An arginine on a helix, with an aspartate one turn before it and a leucine one turn after, is the landmark of the site we study here. The target is a bacterial DUF3052 domain-containing protein, and the binder is a 65-residue minibinder. Every structure and every binding outcome that follows is a computational prediction, with nothing measured.

Target sequence: MAGYSGTPLHRKLGIKAGHRVALLDAPAGFASALDGLPGGVVVSPALATDAPVDVIVLFVTERRVLTPRLDEARRGMAQDGGLWVAWPKRVSKVPTDVTDHVVREVALPTGLVDNKVCAIDGTWSGLRLVIRRGNRVPVG

Starting binder sequence: QSYKIFKIDLNKISEKEFKKIAKKYGLELSEGIFEDDGVKYAIAYKKDPNSKVYEILKKYEKIDN

Structure prediction before any mutation:
């Protein structure tokens, strides 16, 4: 939560007990903001190659990087998982050509749909993407 | 051939009424109602929409300025 004792970041991101979490291209120190994690959560700076990832947070500042990285993340996400794309807020003054429109423009043709927008922190806006229900393969 | 994305101002048309238009014109909808600066909006999209779709949606489009 942007506020003092509000919603913990892990809860905003939908991180639950036992989840695999990937923080792709995250700014230094971002993982420390995920304090208070539920039991059994595994956090990694890379996509797991041996199991689907339940929550992915992909940080990008450039549209040209977003397209290939989003495709990689989508391929590695769990069928019921969430893929967040994070881009700099205008007020952060971090240069970017990524907006919510750009994220949707790249993601929607791939079979993902957006279902949540929020501030991740003071620097980053986030848009949550999920696999469209008609495109999901049953999990074993 | 590409998807065109439309932000639909839900102060200009109700969600229920817009869903009828979306069905009639074959628009796909995102899974959520979003809000920016006090304006609630929906996201609709369609691959290669024709001019009639643009004409219909123009009336309800959320303007981001």
């Amino acid at each position: 939560m942007a506020g003092y004792s509000g919603t913990p970041l892990h809860r905003k991101l939908g991180i639950k007990a036992g989840h695999r979490v990937a923080l792709l291209d995250a700014p230094a120190g971002f993982a420390s903001a995920l304090d208070g994690l539920p039991g059994g959560v595994v956090v990694s700076p890379a996509l797991a190659t041996d199991a689907p990832v339940d929550v992915i947070v992909l940080f990008v500042t450039e549209r040209r990087v977003l397209t290939p990285r989003l495709d990689e993340a989508r391929r590695g996400m769990a069928q019921d998982g969430g893929l967040w794309v994070a881009w700099p807020k205008r007020v952060s003054k971090v240069p970017t050509d990524v907006t919510d429109h750009v994220v949707r423009e790249v993601a929607l043709p791939t079979g993902l749909v957006d279902n949540k927008v929020c501030a991740i922190d003071g620097t980053w806006s986030g848009l949550r993407l999920v696999i469209r229900r008609g495109n999901r393969v049953p999990v074993g | 051939q590409s998807y065109k994305i439309f932000k639909i101002d839900l102060n200009k048309i109700s969600e229920k009424e817009f869903k009828k238009i979306a069905k009639k014109y074959g628009l796909e909808l995102s899974e959520g109602i979003f809000e920016d600066d006090g304006v609630k909006y929906a996201i609709a999209y369609k691959k290669d929409p024709n001019s009639k779709v643009y004409e219909i949606l123009k009336k309800y489009e959320k303007i981001d300025n």

All mutations are in the binder, and each design is built from, and compared with, the best design so far. At the outset that is the starting binder, which has no reliable predicted position on the target.

We begin with two loop mutations, p.Glu28Lys and p.Ser30His. Honestly, this mutant looks like a step backward in the prediction. An acid becomes a base and a small hydroxyl side chain becomes a ring, but neither binder docks convincingly, so contacts cannot explain the difference.

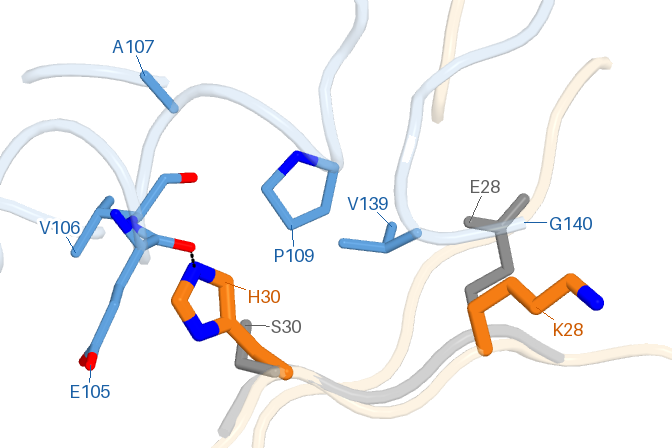
Mutations p.Glu28Lys and p.Ser30His near target Glu105 and Pro109, with the old binder laid onto the new pose (old side chains gray, new ones orange, target residues blue). Here and below, any dashes link polar atoms that lie close in one sampled model; the text counts only contacts that most of the models share.

The next design combines p.Tyr3Phe and p.Ser30Asn, both in loops. Here's the takeaway: predicted binding deteriorates. One mutation removes a hydroxyl and the other swaps a hydroxyl for an amide, and the binder's placement remains uncertain.

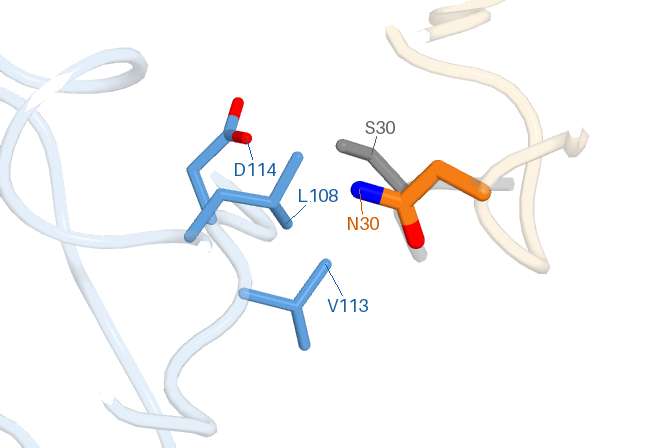
Mutation p.Ser30Asn with target Leu108, Val113 and Asp114.

For the binder carrying p.Leu29Gln and p.Glu31Lys in a loop and p.Phe34Met in the second strand, the modelled association is disfavored relative to the best design so far. Polarity, charge and shape all change together, with no trustworthy interface to tell us which matters.

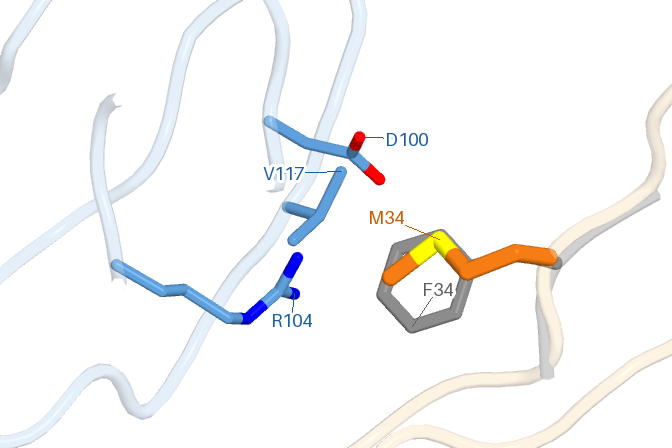
Mutation p.Phe34Met near target Asp100, Arg104 and Val117, with the old binder laid onto the new pose.

Now take p.Tyr45Asp alone, in the third strand. Its predicted effect on binding is negative, and the docking stays unresolved. Aspartate is short, charged and poorly suited to strands, which may contribute.

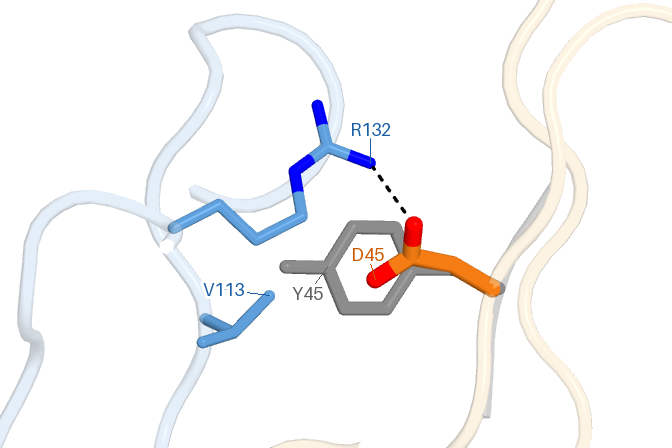
Mutation p.Tyr45Asp near target Val113 and Arg132, with the old binder laid onto the new pose.

Another design puts p.Tyr45Arg together with the loop mutations p.Glu28Ala and p.Glu31Met. As modelled, it looks like a step backward. Two acids go and a base arrives, but there are still no dependable contacts to interpret.

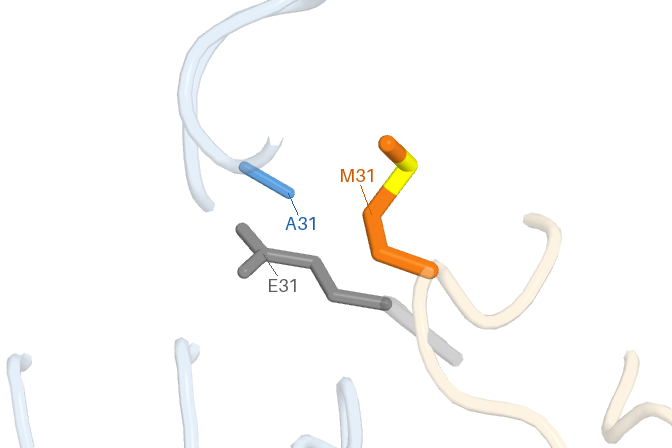
Mutation p.Glu31Met near target Ala31, with the old binder laid onto the new pose.

What about the loop mutation p.Glu31Ala by itself? The takeaway is that computed binding deteriorates. This suggests that the binder's glutamate contributes something, although without a settled pose we cannot say what.

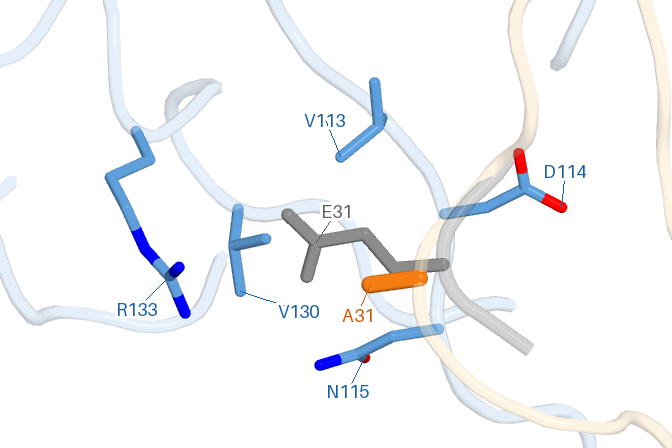
Mutation p.Glu31Ala with target Val113, Asp114, Asn115 and Arg133.

For the binder carrying p.Phe34Tyr in the second strand, the predicted association is about on par with the best design so far. Adding a hydroxyl to the ring leaves the docking unresolved, so we keep the starting sequence.

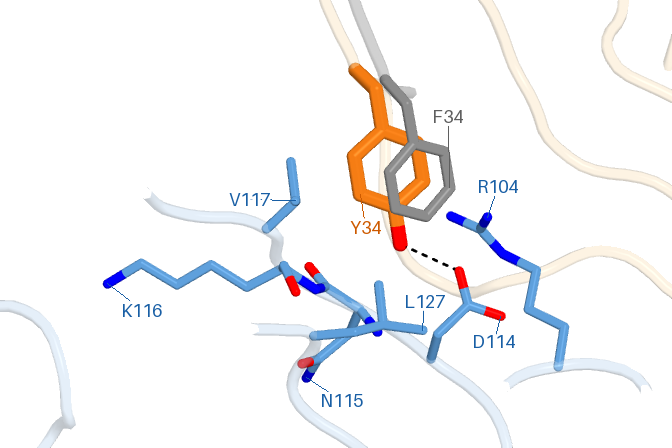
Mutation p.Phe34Tyr with target Arg104 and Asp114 through Val117.

Consider p.Phe34Leu in the second strand with p.Ile43Thr and p.Tyr45Phe in the third. Their predicted effect on binding is strongly positive, and all three are carried forward.

We now have a well-defined complex to read. Binder Leu34 lies against the target strand from Asp114 to Val117. Binder Thr43 rests on target Asp114 and hydrogen-bonds to both it and Arg104, which isoleucine's side chain cannot do. Binder Phe45 sits against target Leu108 and Val113, a nonpolar patch that suits a ring with no hydroxyl to satisfy. Each mutation makes chemical sense, but they arrive together, so the credit belongs to the set.

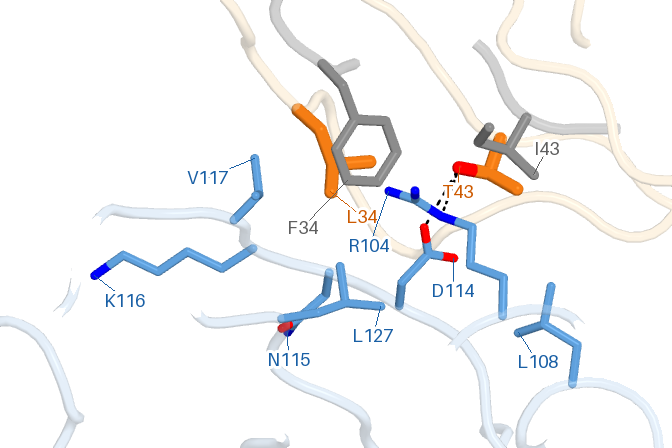
Mutations p.Phe34Leu and p.Ile43Thr with target Arg104, Leu108 and Asp114 through Val117.

Next come p.Ile5Pro, p.Leu34Trp and p.Phe45Leu, one in each of the first three strands. Honestly, the prediction looks like a big step backward. Binder Ile5 normally covers target Arg104, Glu105 and Leu108, and the mutant has no reliable pose at all. Proline may disrupt the strand, tryptophan may crowd the space Leu34 fills, and leucine may cover less of Phe45's patch. We cannot separate these possibilities.

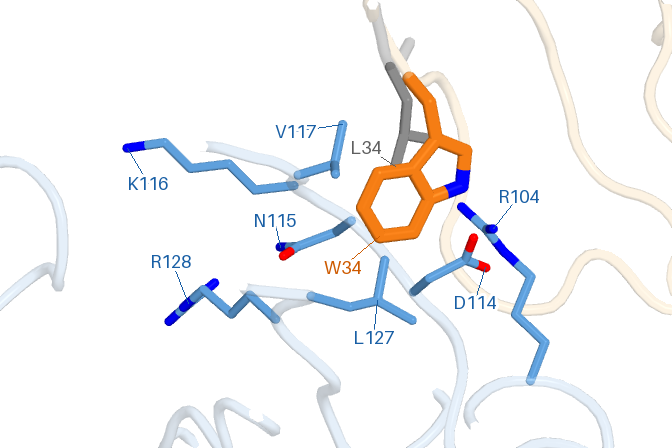
Mutation p.Leu34Trp near target Arg104 and Asp114 through Val117, with the variant laid onto the earlier design's pose.

Now combine p.Ile5Val and p.Lys7Glu in the first strand with p.Glu28Ala in a loop. Here's the takeaway: predicted binding deteriorates sharply, and the defined pose is lost. In the best design so far, binder Lys7 forms a salt bridge with target Asp100, despite lying near the positive Arg104, and binder Glu28 forms one with target Arg132. Removing both pairs while shortening Ile5 plausibly costs too much.

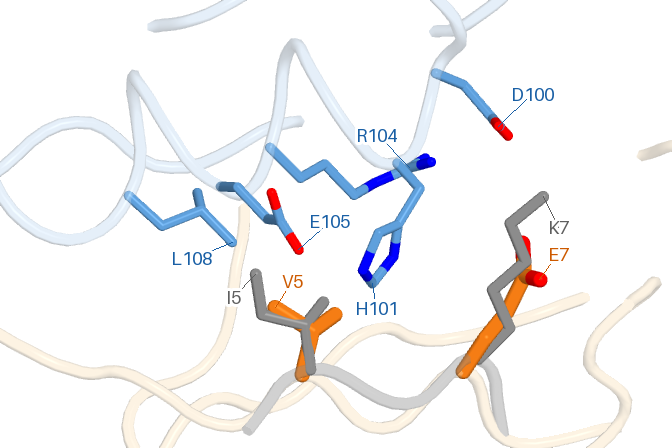
Mutations p.Ile5Val and p.Lys7Glu near target Asp100, Arg104, Glu105 and Leu108, with the variant laid onto the earlier design's pose.

With the loop mutation p.Asp48Asn, the computed association is about on par with the best design so far. Neither the acid nor the amide touches the target consistently, which fits the result. We keep Asp48.

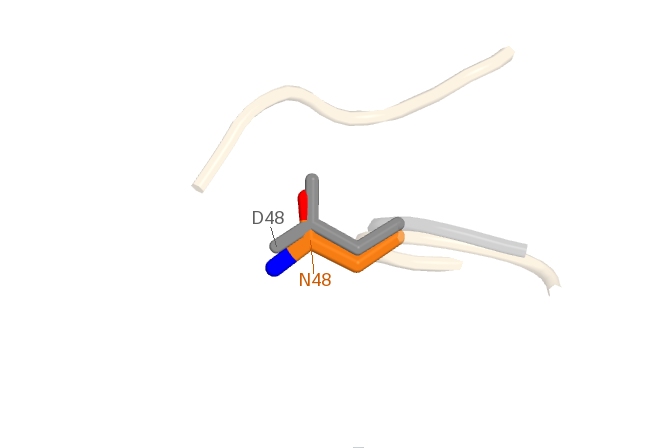
Mutation p.Asp48Asn, with no target residue close enough to draw.

Two loop mutations near the chain ends follow, p.Ser2Pro and p.Glu61Gln. Their predicted effect on binding is positive, and both are kept. Neither position has a lasting target contact before or after, but binder Tyr3 now leans on target Leu108. Proline restricts the backbone and may position its neighbor, though the charge lost at position 61 could also matter.

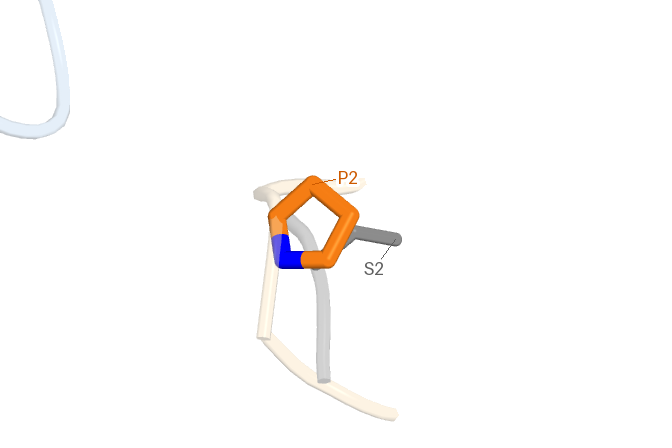
Mutation p.Ser2Pro, with no target residue close enough to draw.

Then we have p.Leu27Ile, also in a loop. In the model, this mutant looks like an improvement, and it becomes the best design so far. Neither isomer stays in touch with the target, so the contacts do not explain the gain.

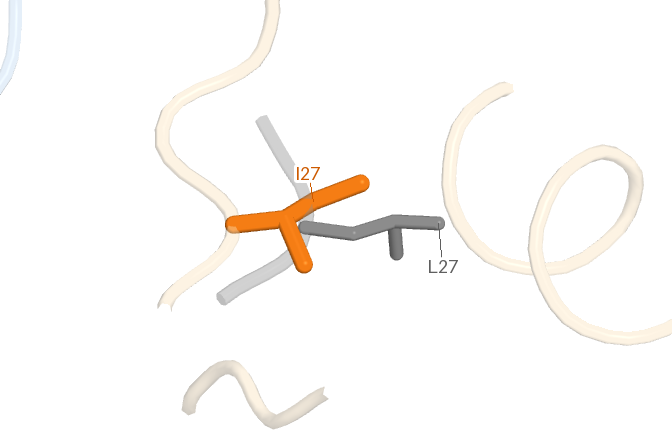
Mutation p.Leu27Ile, with no target residue close enough to draw.

The next design has p.Lys7Arg in the first strand with p.Tyr41Leu and p.Phe45Tyr in the third. The takeaway is that modelled binding deteriorates severely, leaving no credible pose. Arginine keeps the charge that pairs with target Asp100 but adds bulk near Arg104. Leucine cannot make binder Tyr41's hydrogen bond to Arg104. Tyrosine adds a hydroxyl to Phe45, which by now contacts target Arg132 as well as Leu108 and Val113. Any of these could be responsible.

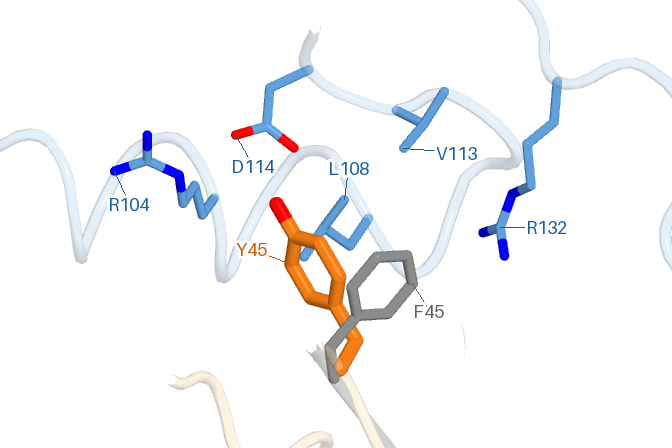
Mutation p.Phe45Tyr near target Leu108, Val113 and Arg132, with the variant laid onto the earlier design's pose.

For the binder carrying p.Glu35Asp in the second strand and p.Phe45Tyr in the third, the predicted association is strongly disfavored relative to the best design so far. Again the docking becomes uncertain. Binder Glu35 only grazes target Val117, and aspartate keeps its charge, so suspicion falls on the hydroxyl entering Phe45's largely nonpolar patch. That remains an inference, since aspartate can also weaken a strand.

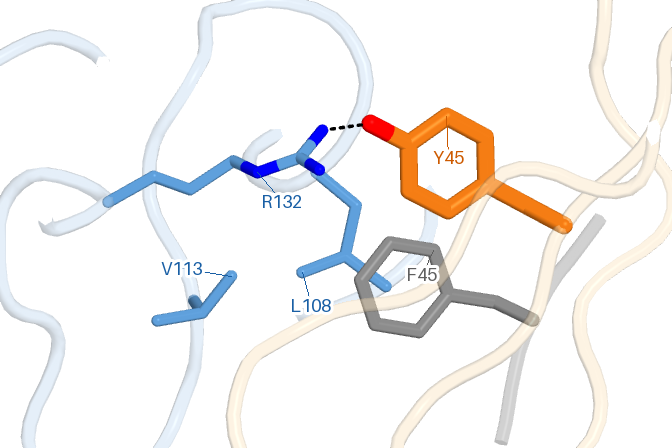
Mutation p.Phe45Tyr with target Leu108, Val113 and Arg132.

Take p.Glu28Lys in a loop with p.Asp36Ser in the second strand. The computed effect on binding is negative, although the binder stays docked. Binder Lys28 now puts a positive charge against target Arg132, where there was a salt bridge. Binder Phe45 loses its contact with that arginine, while Leu34 regains one with target Asp114. Serine does remove binder Asp36's negative charge from beside target Asp100, but the new repulsion probably outweighs any relief.

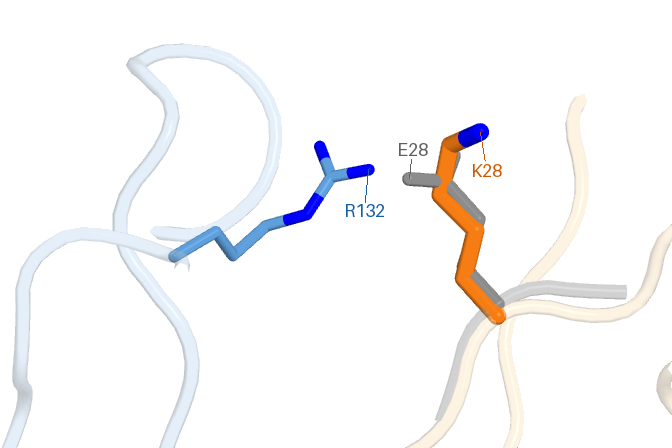
Mutation p.Glu28Lys with target Arg132.

Now consider p.Val53Ile, in the binder's second helix. Honestly, the prediction looks like a wash. The side chain grows by one carbon at a position that has no regular contact with the target either way, and Val53 stays.

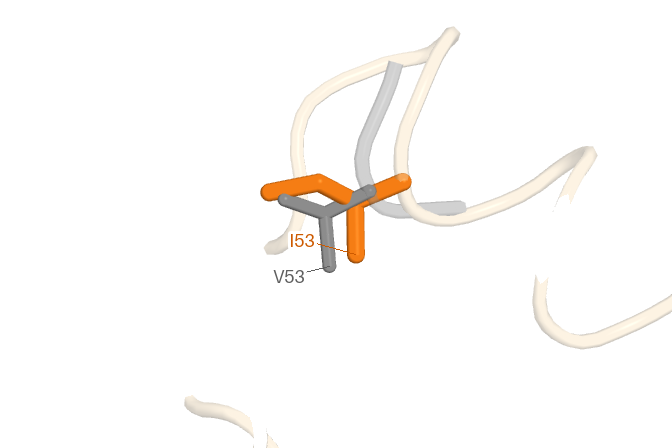
Mutation p.Val53Ile, with no target residue close enough to draw.

Another design spreads p.Lys7Ser, p.Leu34Tyr and p.Phe45Tyr across the three strands. Here's the takeaway: predicted binding deteriorates greatly, and the pose is no longer reliable. Serine cannot form the salt bridge to target Asp100, a bulky ring replaces the leucine lying along target Asn115 to Val117, and position 45 again gains a hydroxyl. All three designs that restore Tyr45 lose their defined pose, though none tests it alone.

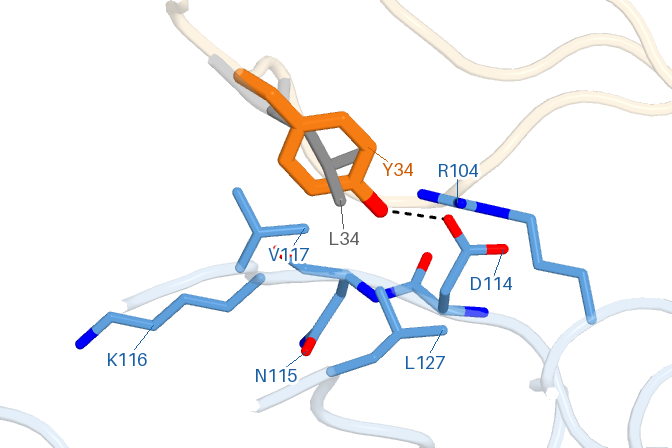
Mutation p.Leu34Tyr with target Arg104 and Asp114 through Val117.

The best design overall carries p.Ser2Pro, p.Leu27Ile, p.Phe34Leu, p.Ile43Thr, p.Tyr45Phe and p.Glu61Gln. It is predicted to bind far better than the starting binder, through a confidently modelled interface.

Final binder sequence: QPYKIFKIDLNKISEKEFKKIAKKYGIELSEGILEDDGVKYATAFKKDPNSKVYEILKKYQKIDN

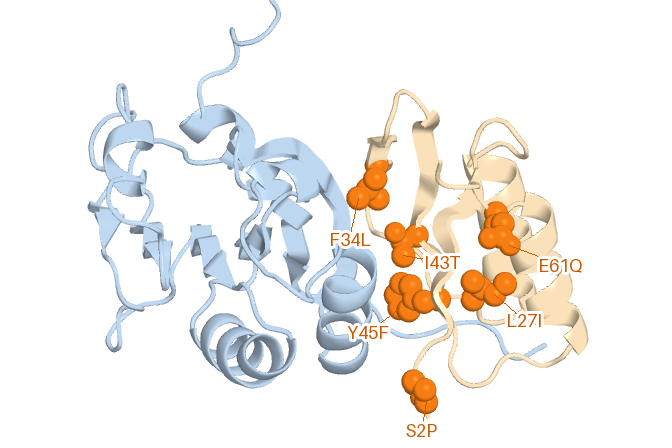
The whole final complex, with the target pale blue, the binder pale orange and the side chains that differ from the start as orange spheres.

So what does this target want? The predictions favor nonpolar cover around its Leu108 and Val113, supplied by binder Phe45, Ile5 and the ring of Tyr3, along with a leucine at binder position 34 against target Asn115 to Val117. They favor hydroxyls where polar partners are available: binder Thr43 between target Arg104 and Asp114, and Tyr41 beside Arg104. They also favor opposite charges, with binder Lys7 facing target Asp100 and Glu28 facing Arg132. In the same loop as Glu28, binder Ser30 rests on target Asp114, while Glu31 lies against Val113, makes a backbone-to-backbone hydrogen bond with Asp114 and hydrogen-bonds to the backbone of Arg133.

The predictions argue against tyrosine or charged side chains at binder position 45, large rings at 34, a positive charge at 28 and the loss of the lysine at 7. Most of that evidence comes from combined mutations, so it speaks more firmly for the whole arrangement than for any one residue.